Fitting an antibody to a strand of a Vibrio recombinase family protein

A phenylalanine sits in the middle of the site on this target, a recombinase family protein from Vibrio, on a strand flanked by helices. The binder is an antibody Fv. All structures and binding outcomes here come from structure prediction, and none has been measured.

Target sequence: MRYGYIVQDSDMGMQLRALDNAGYDQVFQGELSDVVSLLKSDDVLVVWRIDKLAATISGLEKALNDIHQAGASVELVFEKVNSSLGNESMLSQLIGIMKQVEKS

Starting antibody: VH: QVQLVQSGAEVKKPGASVKVSCKASGYTFTNFNINWVRQAPGQGLEWMGWINPDSGDTNYAQKVQGRVTMTADTSTSTAYMDLRSLRSDDTAVYYCARQITFYNNPNSAILSVWGQGTTVTVSS VL: DIVMTQTPLSLSVTPGQPASISCKSSQSLLDSLGVLLLYWYLQKPGQPPQLLIYEVSNRFSGVPDRFSGSGSGTDFTLKISRVEAEDVGIYYCMQTRNGPWTFGQGTKVEIK

Computed backbone of the complex, before any changes:
């Protein structure tokens, strides 16, 4: 199942448009932890942009770990990234680089 | 951690009223409806209604319409259910439950987190 | 009101054996988006209800895969492939298609 995730903010129109283009079965607005509790193996969490998933690099790491522990993946529409099993190490490496840049 | 903690047991006489509280923690209280469900001794579950804590909007089961008032205090993250003109058949355990609703489907209602229940006994 | 009818009302099962619970609604639970608004809850002894399955067949997080749901229109089934001691309790189906939201009568599952 494909779950769209949106955050209530000034970007609501862009988030909904991105989800419409990517395709979804249901859309959830609210706390990320609540939508993660709905996820099963092979589900996809569809989010417009990485900053809607988490506000910090540490928060992003936690979010991805929680999603993958449920057996699900995340699709980032704007970044054109999918955290499926084939792409998991690439996303982890990108987070590592972002942490290095953040420390500079 | 998401948690709903309810007020303690109540013993009432017919004709009195009762107000049960449900204190929420671990999430943004105003983002989710709170439902009230009761269970008479040895009986099944009966939905009583919900409240939207942000707007104050309510939806009551017809059976209790006119006798129930559901409110929310956003400053304390607490929902309340006030049941008036109590009868012996109102004796039940009263549960609060947090609702998840999909943005694109307002009829979806996932009662994912429940309070521990509050026993209300109405006897003469 | 949509009446939800569960059968059987009581079920005694040998551990490791399958169990099946039927829920029938008096009206279609299909909404305008093609979603069937049917839910399953378990109430273990002395506990509040807990969510098992939402929208017919979706297991909630932490629910073992021995639980499965199916159905269409007005006919729904919860299956437990191998009943364990921790599965004892009362199972309720619930609809949110129309207000008032209604539960089935409950099915008590016990271990022989």
């Amino acid at each position: 199942m494909r779950y769209g995730y949106i955050v209530q903010d000034s970007d609501m129109g862009m988030q909904l448009r991105a989800l419409d283009n990517a395709g979804y079965d249901q859309v959830f607005q609210g706390e990320l932890s609540d939508v993660v509790s709905l996820l099963k193996s092979d589900d996809v969490l569809v989010v417009w942009r990485i900053d809607k998933l988490a506000a910090t690099i540490s928060g992003l790491e936690k979010a991805l770990n929680d999603i993958h522990q449920a057996g699900a993946s995340v699709e980032l529409v704007f970044e054109k990234v999918n955290s499926s099993l084939g792409n998991e190490s690439m996303l982890s490496q990108l987070i590592g680089i972002m942490k290095q840049v953040e420390k500079s | 951690q998401v948690q709903l903690v309810q007020s303690g047991a109540e013993v009432k006489k017919p004709g009195a009223s009762v107000k049960v509280s449900c204190k929420a923690s671990g999430y943004t209280f105003t983002n989710f409806n709170i439902n009230w469900v009761r269970q008479a001794p040895g009986q099944g579950l009966e939905w009583m209604g919900w409240i939207n804590p942000d707007s104050g909007d309510t939806n009551y089961a017809q059976k209790v319409q006119g006798r129930v008032t559901m409110t929310a205090d956003t400053s304390t993250s607490t929902a309340y259910m006030d049941l008036r003109s109590l009868r012996s058949d109102d004796t039940a355990v009263y549960y609060c439950a947090r609702q998840i609703t999909f943005y694109n489907n307002p009829n979806s209602a996932i009662l994912s987190v429940w309070g521990q229940g509050t026993t209300v006994t109405v006897s003469s | 009101d949509i009446v939800m009818t569960q059968t059987p009302l009581s079920l005694s099962v040998t551990p490791g054996q399958p169990a099946s619970i039927s829920c029938k609604s008096s009206q279609s639970l299909l909404d305008s988006l093609g979603v069937l608004l049917l839910y399953w809850y378990l109430q273990k002894p002395g506990q509040p209800p807990q969510l098992l399955i939402y929208e017919v067949s979706n297991r909630f997080s932490g629910v073992p895969d021995r639980f499965s749901g199916s159905g269409s229109g007005t006919d729904f089934t919860l299956k437990i492939s191998r009943v364990e001691a921790e599965d004892v309790g009362i199972y309720y189906c619930m609809q949110t298609r129309n207000g008032p939201w209604t539960f089935g009568q409950g099915t008590k599952v016990e271990i022989k």

The prefixes H: and L: mark the antibody's heavy and light chains, each numbered sequentially, and unprefixed residues belong to the target. That phenylalanine is Phe28, contacted at the outset by H:Phe32, H:Ile100 and H:Phe102. Each round mutates the incumbent, the best design so far.

Round 1 introduces H:Phe102Trp + H:Tyr103Gln, which is predicted to reduce affinity greatly. In the incumbent's CDR-H3, H:Phe102 lies against Tyr3, Gln26, Val27, Phe28 and Leu38. H:Tyr103 covers Ile6, Met12, Leu16, Val27 and Gln29 and forms a backbone hydrogen bond with Val27. The variant cannot be placed reliably. Tryptophan may be too bulky, or glutamine too polar, for these largely hydrophobic surroundings.

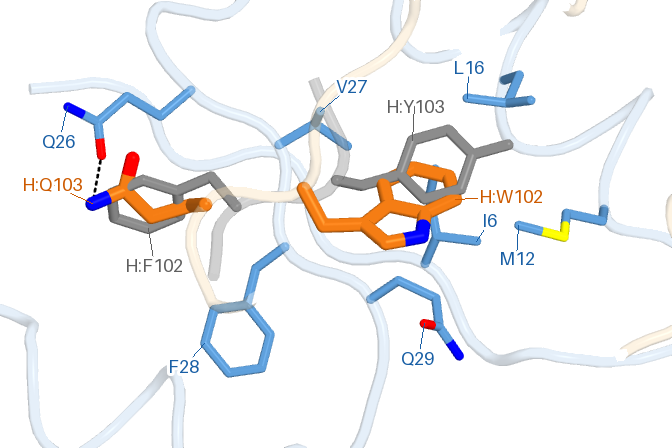
H:Phe102Trp + H:Tyr103Gln near Met12, Val27 and Phe28, with old side chains gray, new ones orange and target residues blue. These views use one predicted model apiece and draw its polar contacts as dashes; the text follows the consensus of the predictions, so the two can differ.

Round 2, L:Glu55Arg + L:Phe60Leu, is a predicted regression from the incumbent. In CDR-L2, L:Glu55 only grazes Gln26, while L:Phe60 rests on Ser37 and Leu38. No dependable complex emerges, perhaps because leucine covers less of that helix or because the charge reversal disturbs the loop.

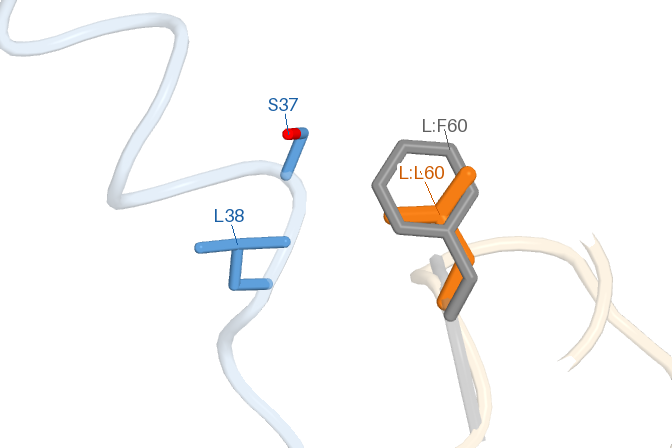
L:Phe60Leu beside Ser37 and Leu38.

In round 3, the computed effect of H:Arg98Leu + L:Tyr54Phe is strongly unfavorable for binding. H:Arg98 in CDR-H3 forms a salt bridge with Asp34. The framework residue L:Tyr54 touches Leu38 and hydrogen-bonds to its backbone and to Tyr3. The mutations remove both the charge and the hydroxyl, and either loss could explain why the binding mode becomes uncertain.

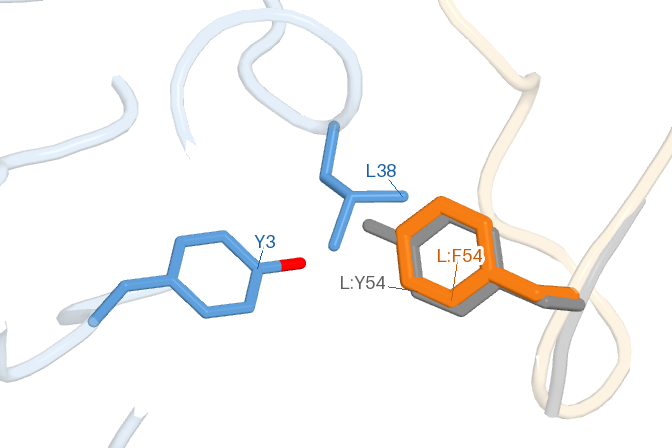
L:Tyr54Phe beside Tyr3 and Leu38.

The round 4 variant, H:Ile110Ala + L:Tyr54Glu, is expected to bind far less strongly. H:Ile110 in CDR-H3 just reaches Leu38, and alanine is shorter still. Glutamate replaces the L:Tyr54 ring with a charge near the same leucine. The model finds no convincing arrangement, plausibly because Leu38 loses nonpolar cover.

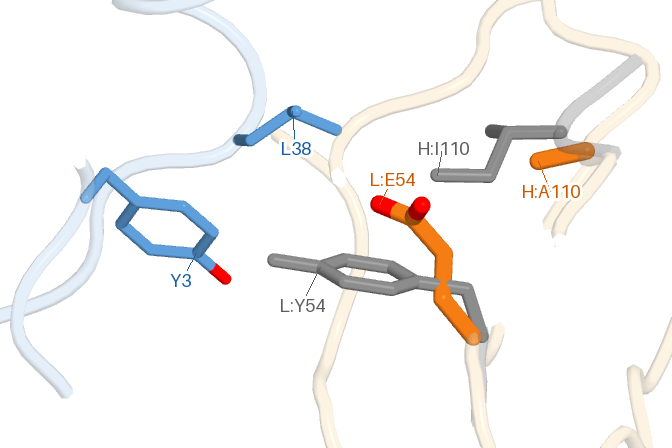
H:Ile110Ala + L:Tyr54Glu near Tyr3 and Leu38, laid onto the incumbent's pose.

For the complex in round 5, H:Ile100Val + H:Ile110Glu is predicted to lower affinity sharply. Valine trims a CDR-H3 side chain that meets Phe28 and Asp34, and glutamate brings a charge toward Leu38. The variant's contacts cannot be read with confidence, but burying a carboxylate there would be costly.

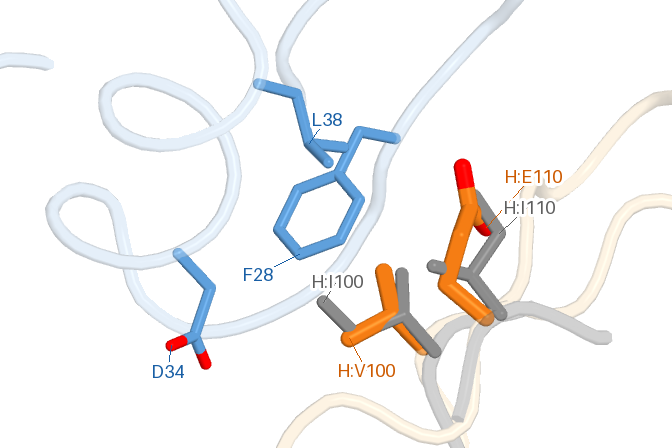
H:Ile100Val + H:Ile110Glu near Phe28, Asp34 and Leu38.

Round 6, H:Phe32His + H:Ile110Phe, is a predicted improvement and becomes the incumbent. H:Phe110 settles against Leu38, which isoleucine hardly reached. In CDR-H1, histidine only brushes Phe28, Glu31 and Asp34, where phenylalanine sat snugly. Elsewhere, H:Tyr27 and the H:Thr28 backbone engage Glu31, and H:Asn104 gains a hydrogen bond to Gln26. H:Phe102 loses Val27, and L:Asn58 its bond to Lys40. Fuller coverage of Leu38 is an attractive explanation, although neither mutation is tested alone.

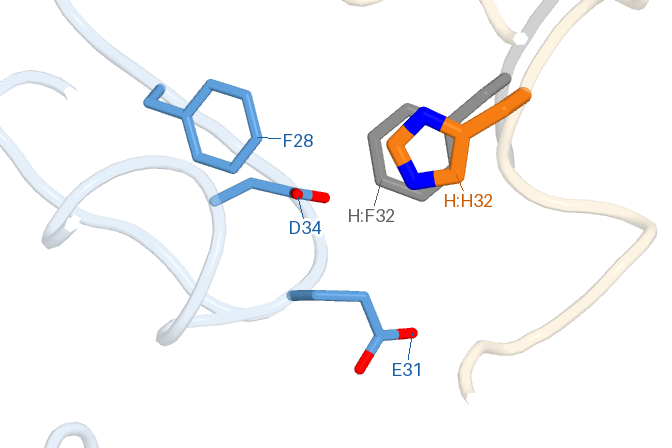
H:Phe32His beside Phe28, Glu31 and Asp34.

In round 7, H:Ile100Pro + H:Phe102Ala has a strongly unfavorable modelled effect on binding. Alanine removes the ring that spans Tyr3, Gln26, Phe28 and Leu38, while proline constrains the backbone where isoleucine met Phe28 and Asp34. A cavity or a distorted loop could account for the lack of a well-defined complex.

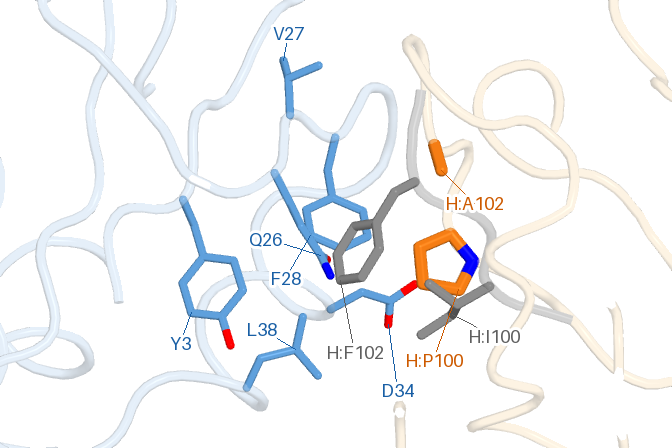
H:Ile100Pro + H:Phe102Ala near Tyr3, Phe28, Asp34 and Leu38.

The H:Tyr103Met + L:Ser61Leu variant of round 8 is expected to bind much more weakly, and its placement is unresolved. Methionine is hydrophobic but may not match the broad tyrosine ring against Ile6, Met12 and Leu16. Leucine may crowd the spot where L:Ser61, in CDR-L2, approaches Ser37 for a backbone hydrogen bond.

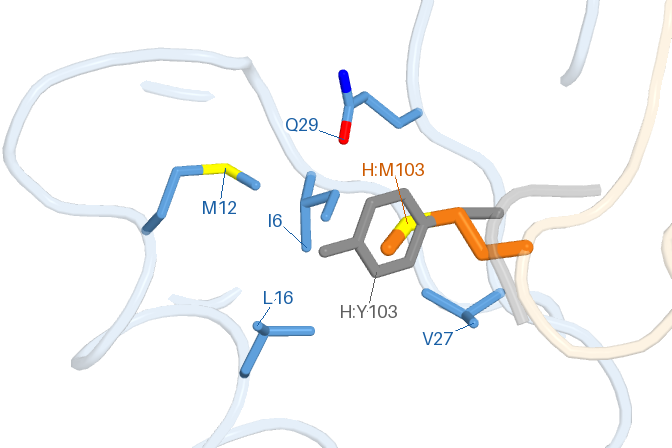
H:Tyr103Met near Ile6, Met12, Leu16, Val27 and Gln29.

Round 9 introduces H:Asn107Asp + L:Val56Gly, which is predicted to enhance affinity, and both mutations are carried forward. Neither position, in CDR-H3 and CDR-L2 respectively, contacts the target consistently before or after. The contacts therefore do not explain the gain, though altered loop shape is one possibility.

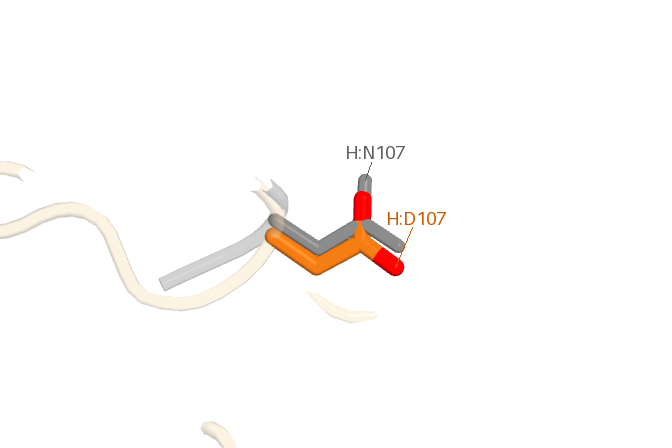
H:Asn107Asp, with no target residue close enough to draw.

Round 10, H:Tyr103Gly + L:Tyr54Arg, is computed to fall far behind the incumbent. Glycine strips away the ring covering Ile6, Met12 and Leu16. Arginine replaces the tyrosine that bonds to Tyr3 and touches Leu38, and may be repelled by nearby Lys40. No trustworthy structure is available to separate these effects.

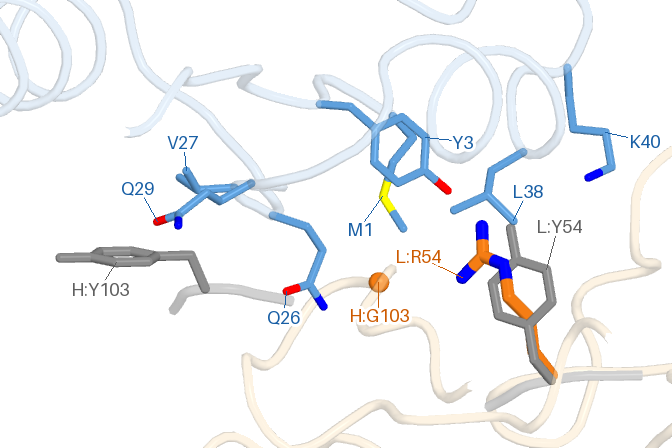
H:Tyr103Gly + L:Tyr54Arg near Tyr3, Val27, Leu38 and Lys40, laid onto the incumbent's pose.

In round 11, the predicted effect of H:Ile100Val + H:Asn104Asp is unfavorable for binding. Valine keeps the contacts with Phe28 and Asp34, which suggests that glutamate was the greater problem in round 5. In CDR-H3, H:Asp104 still lies against Gln26 and Val27 and bonds to the Val27 backbone, but the hydrogen bond to Gln26 disappears. The light chain gains contacts with Ser37 and Leu38, while L:Arg59 loses its backbone bond to Lys40.

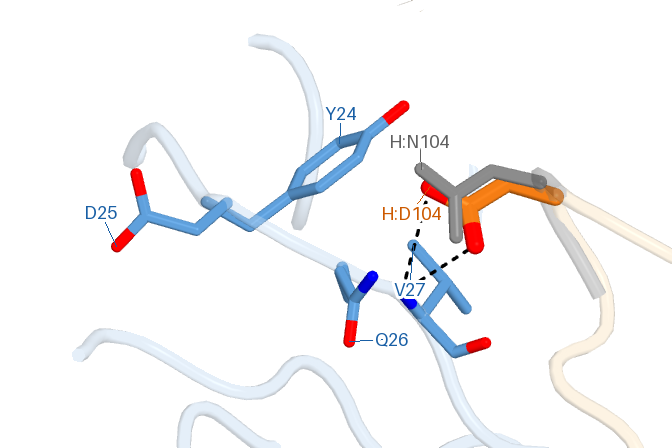
H:Asn104Asp near Asp25, Gln26 and Val27.

The round 12 variant, H:Phe110Glu + L:Glu55Gln, is expected to bind far less strongly and has no clear binding mode. Glutamine is a mild substitution at a position that skims Gln26. The likelier cause is exchanging the ring against Leu38 for a carboxylate, echoing round 5.

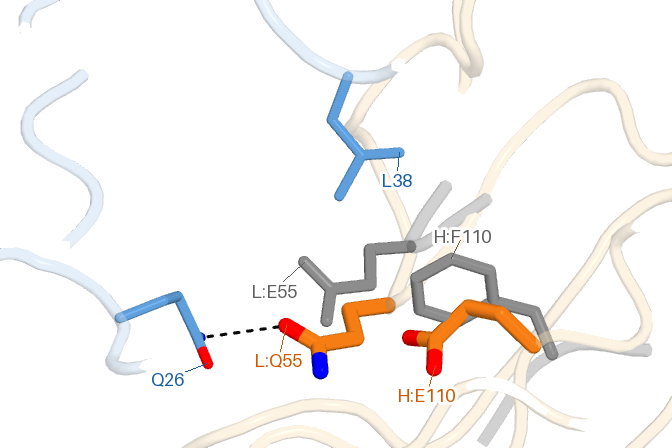
H:Phe110Glu + L:Glu55Gln near Gln26 and Leu38.

For the complex in round 13, H:Tyr27Arg + H:Phe102Tyr is predicted to reduce affinity greatly. H:Tyr102 retains Tyr3, Gln26 and Leu38 but loses Phe28, suggesting that even an added hydroxyl fits poorly. In CDR-H1, H:Arg27 trades the ring's contact with Glu31 for a backbone hydrogen bond, with no salt bridge, while H:Thr28 makes the opposite trade. Either mutation may contribute.

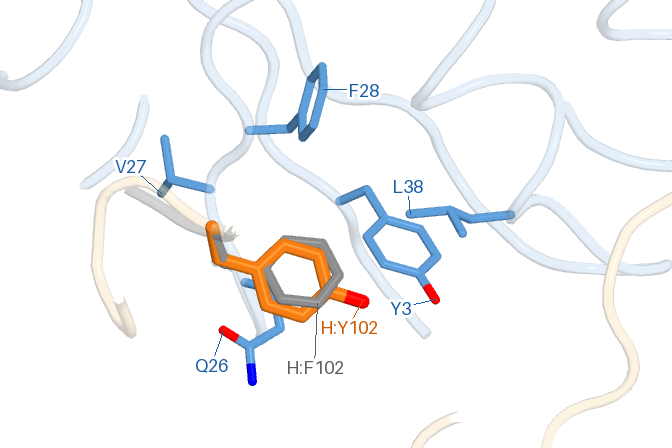
H:Phe102Tyr near Tyr3, Gln26, Phe28 and Leu38.

Round 14, H:Tyr103Ile + H:Phe110Gly, is a large predicted regression. Branched isoleucine probably cannot reproduce the tyrosine's reach across Ile6, Met12 and Leu16, and glycine offers Leu38 no side chain. With both rings gone, the antibody's position on the target is in doubt.

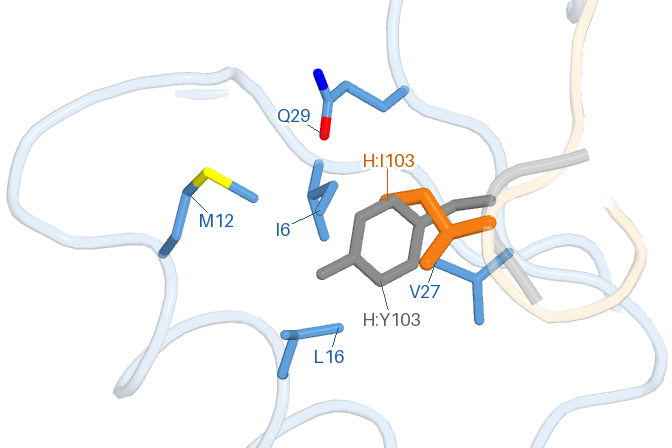
H:Tyr103Ile near Ile6, Met12, Leu16, Val27 and Gln29.

In round 15, H:Asn104Asp + H:Asn105Asp has an unfavorable computed effect on binding. As in round 11, H:Asp104 keeps its Val27 contacts but loses the hydrogen bond to Gln26. Its CDR-H3 neighbor H:Asp105 gives up a faint contact with Gln26. Aspartate lacks asparagine's side-chain hydrogen bond donor, and its charge may be unwelcome near Asp25.

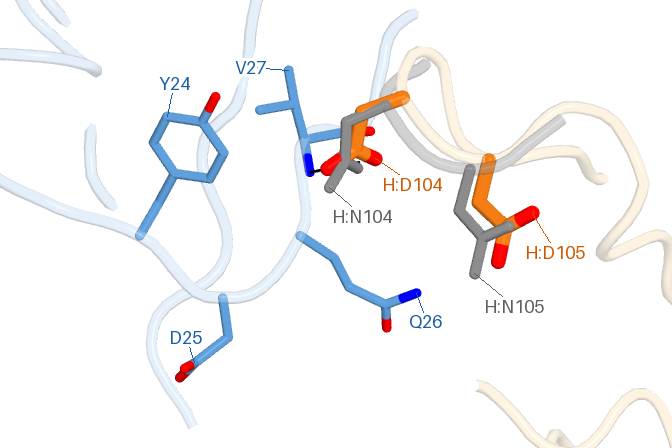
H:Asn104Asp + H:Asn105Asp near Asp25, Gln26 and Val27.

The round 16 variant, H:Gln99Met + H:Ser112Asp, is expected to bind more strongly and becomes the incumbent. Neither CDR-H3 position holds a lasting target contact before or after, so any benefit is presumably indirect. H:His32 gains a hydrogen bond to Asp34, while the H:Thr28 backbone loses one to Glu31.

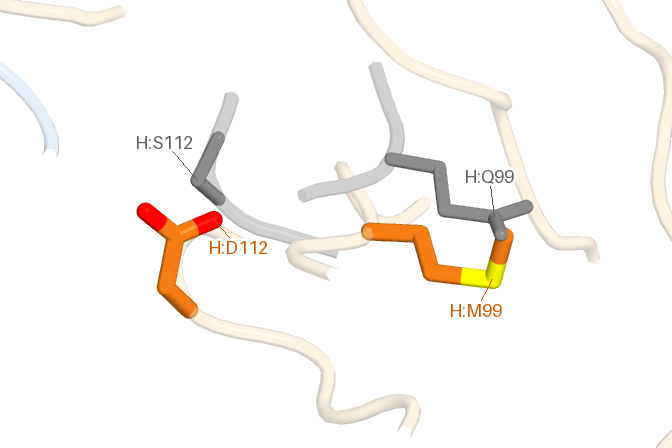
H:Gln99Met + H:Ser112Asp, with no target residue close enough to draw.

This design is the best overall, carrying H:Phe32His + H:Gln99Met + H:Asn107Asp + H:Ile110Phe + H:Ser112Asp + L:Val56Gly. It is predicted to bind far better than the starting antibody, although confidence in its modelled interface is only moderate.

Final antibody: VH: QVQLVQSGAEVKKPGASVKVSCKASGYTFTNHNINWVRQAPGQGLEWMGWINPDSGDTNYAQKVQGRVTMTADTSTSTAYMDLRSLRSDDTAVYYCARMITFYNNPDSAFLDVWGQGTTVTVSS VL: DIVMTQTPLSLSVTPGQPASISCKSSQSLLDSLGVLLLYWYLQKPGQPPQLLIYEGSNRFSGVPDRFSGSGSGTDFTLKISRVEAEDVGIYYCMQTRNGPWTFGQGTKVEIK

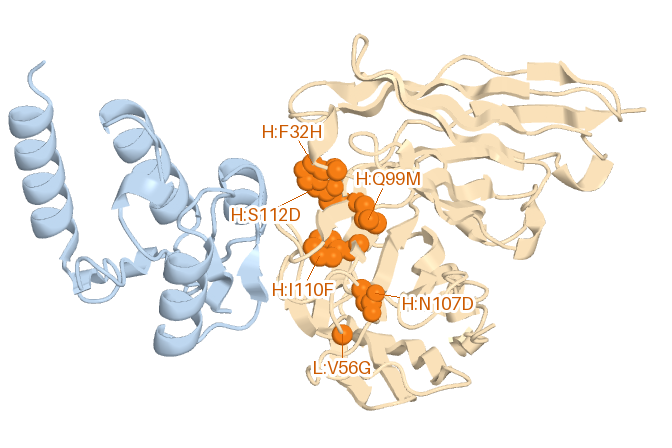
The final complex, with the target pale blue, the antibody pale orange and side chains that differ from the start as orange spheres.

The predictions favor an aromatic CDR-H3 laid along the strand from Gln26 to Phe28. They favor phenylalanine at H:102 against Tyr3, Phe28 and Leu38, tyrosine at H:103 over Ile6, Met12 and Leu16, and neutral asparagine at H:104 bonding to Gln26 and Val27. H:Ile100 adds nonpolar contact with Phe28, and Leu38 appears to suit large hydrophobic partners, namely H:Phe110 and L:Phe60. Around this core, the preferred design keeps H:Arg98 and H:His32 at Asp34, H:Thr28 at Glu31, L:Tyr54 at Tyr3 and a small L:Ser61 at Ser37.

Because the mutations come in pairs, these individual preferences remain inferences. The predictions argue against replacing H:Phe102, H:Tyr103 or L:Tyr54, against small or acidic residues at H:110, and against aspartate at H:104. They leave more room for change at loop positions that do not touch the target.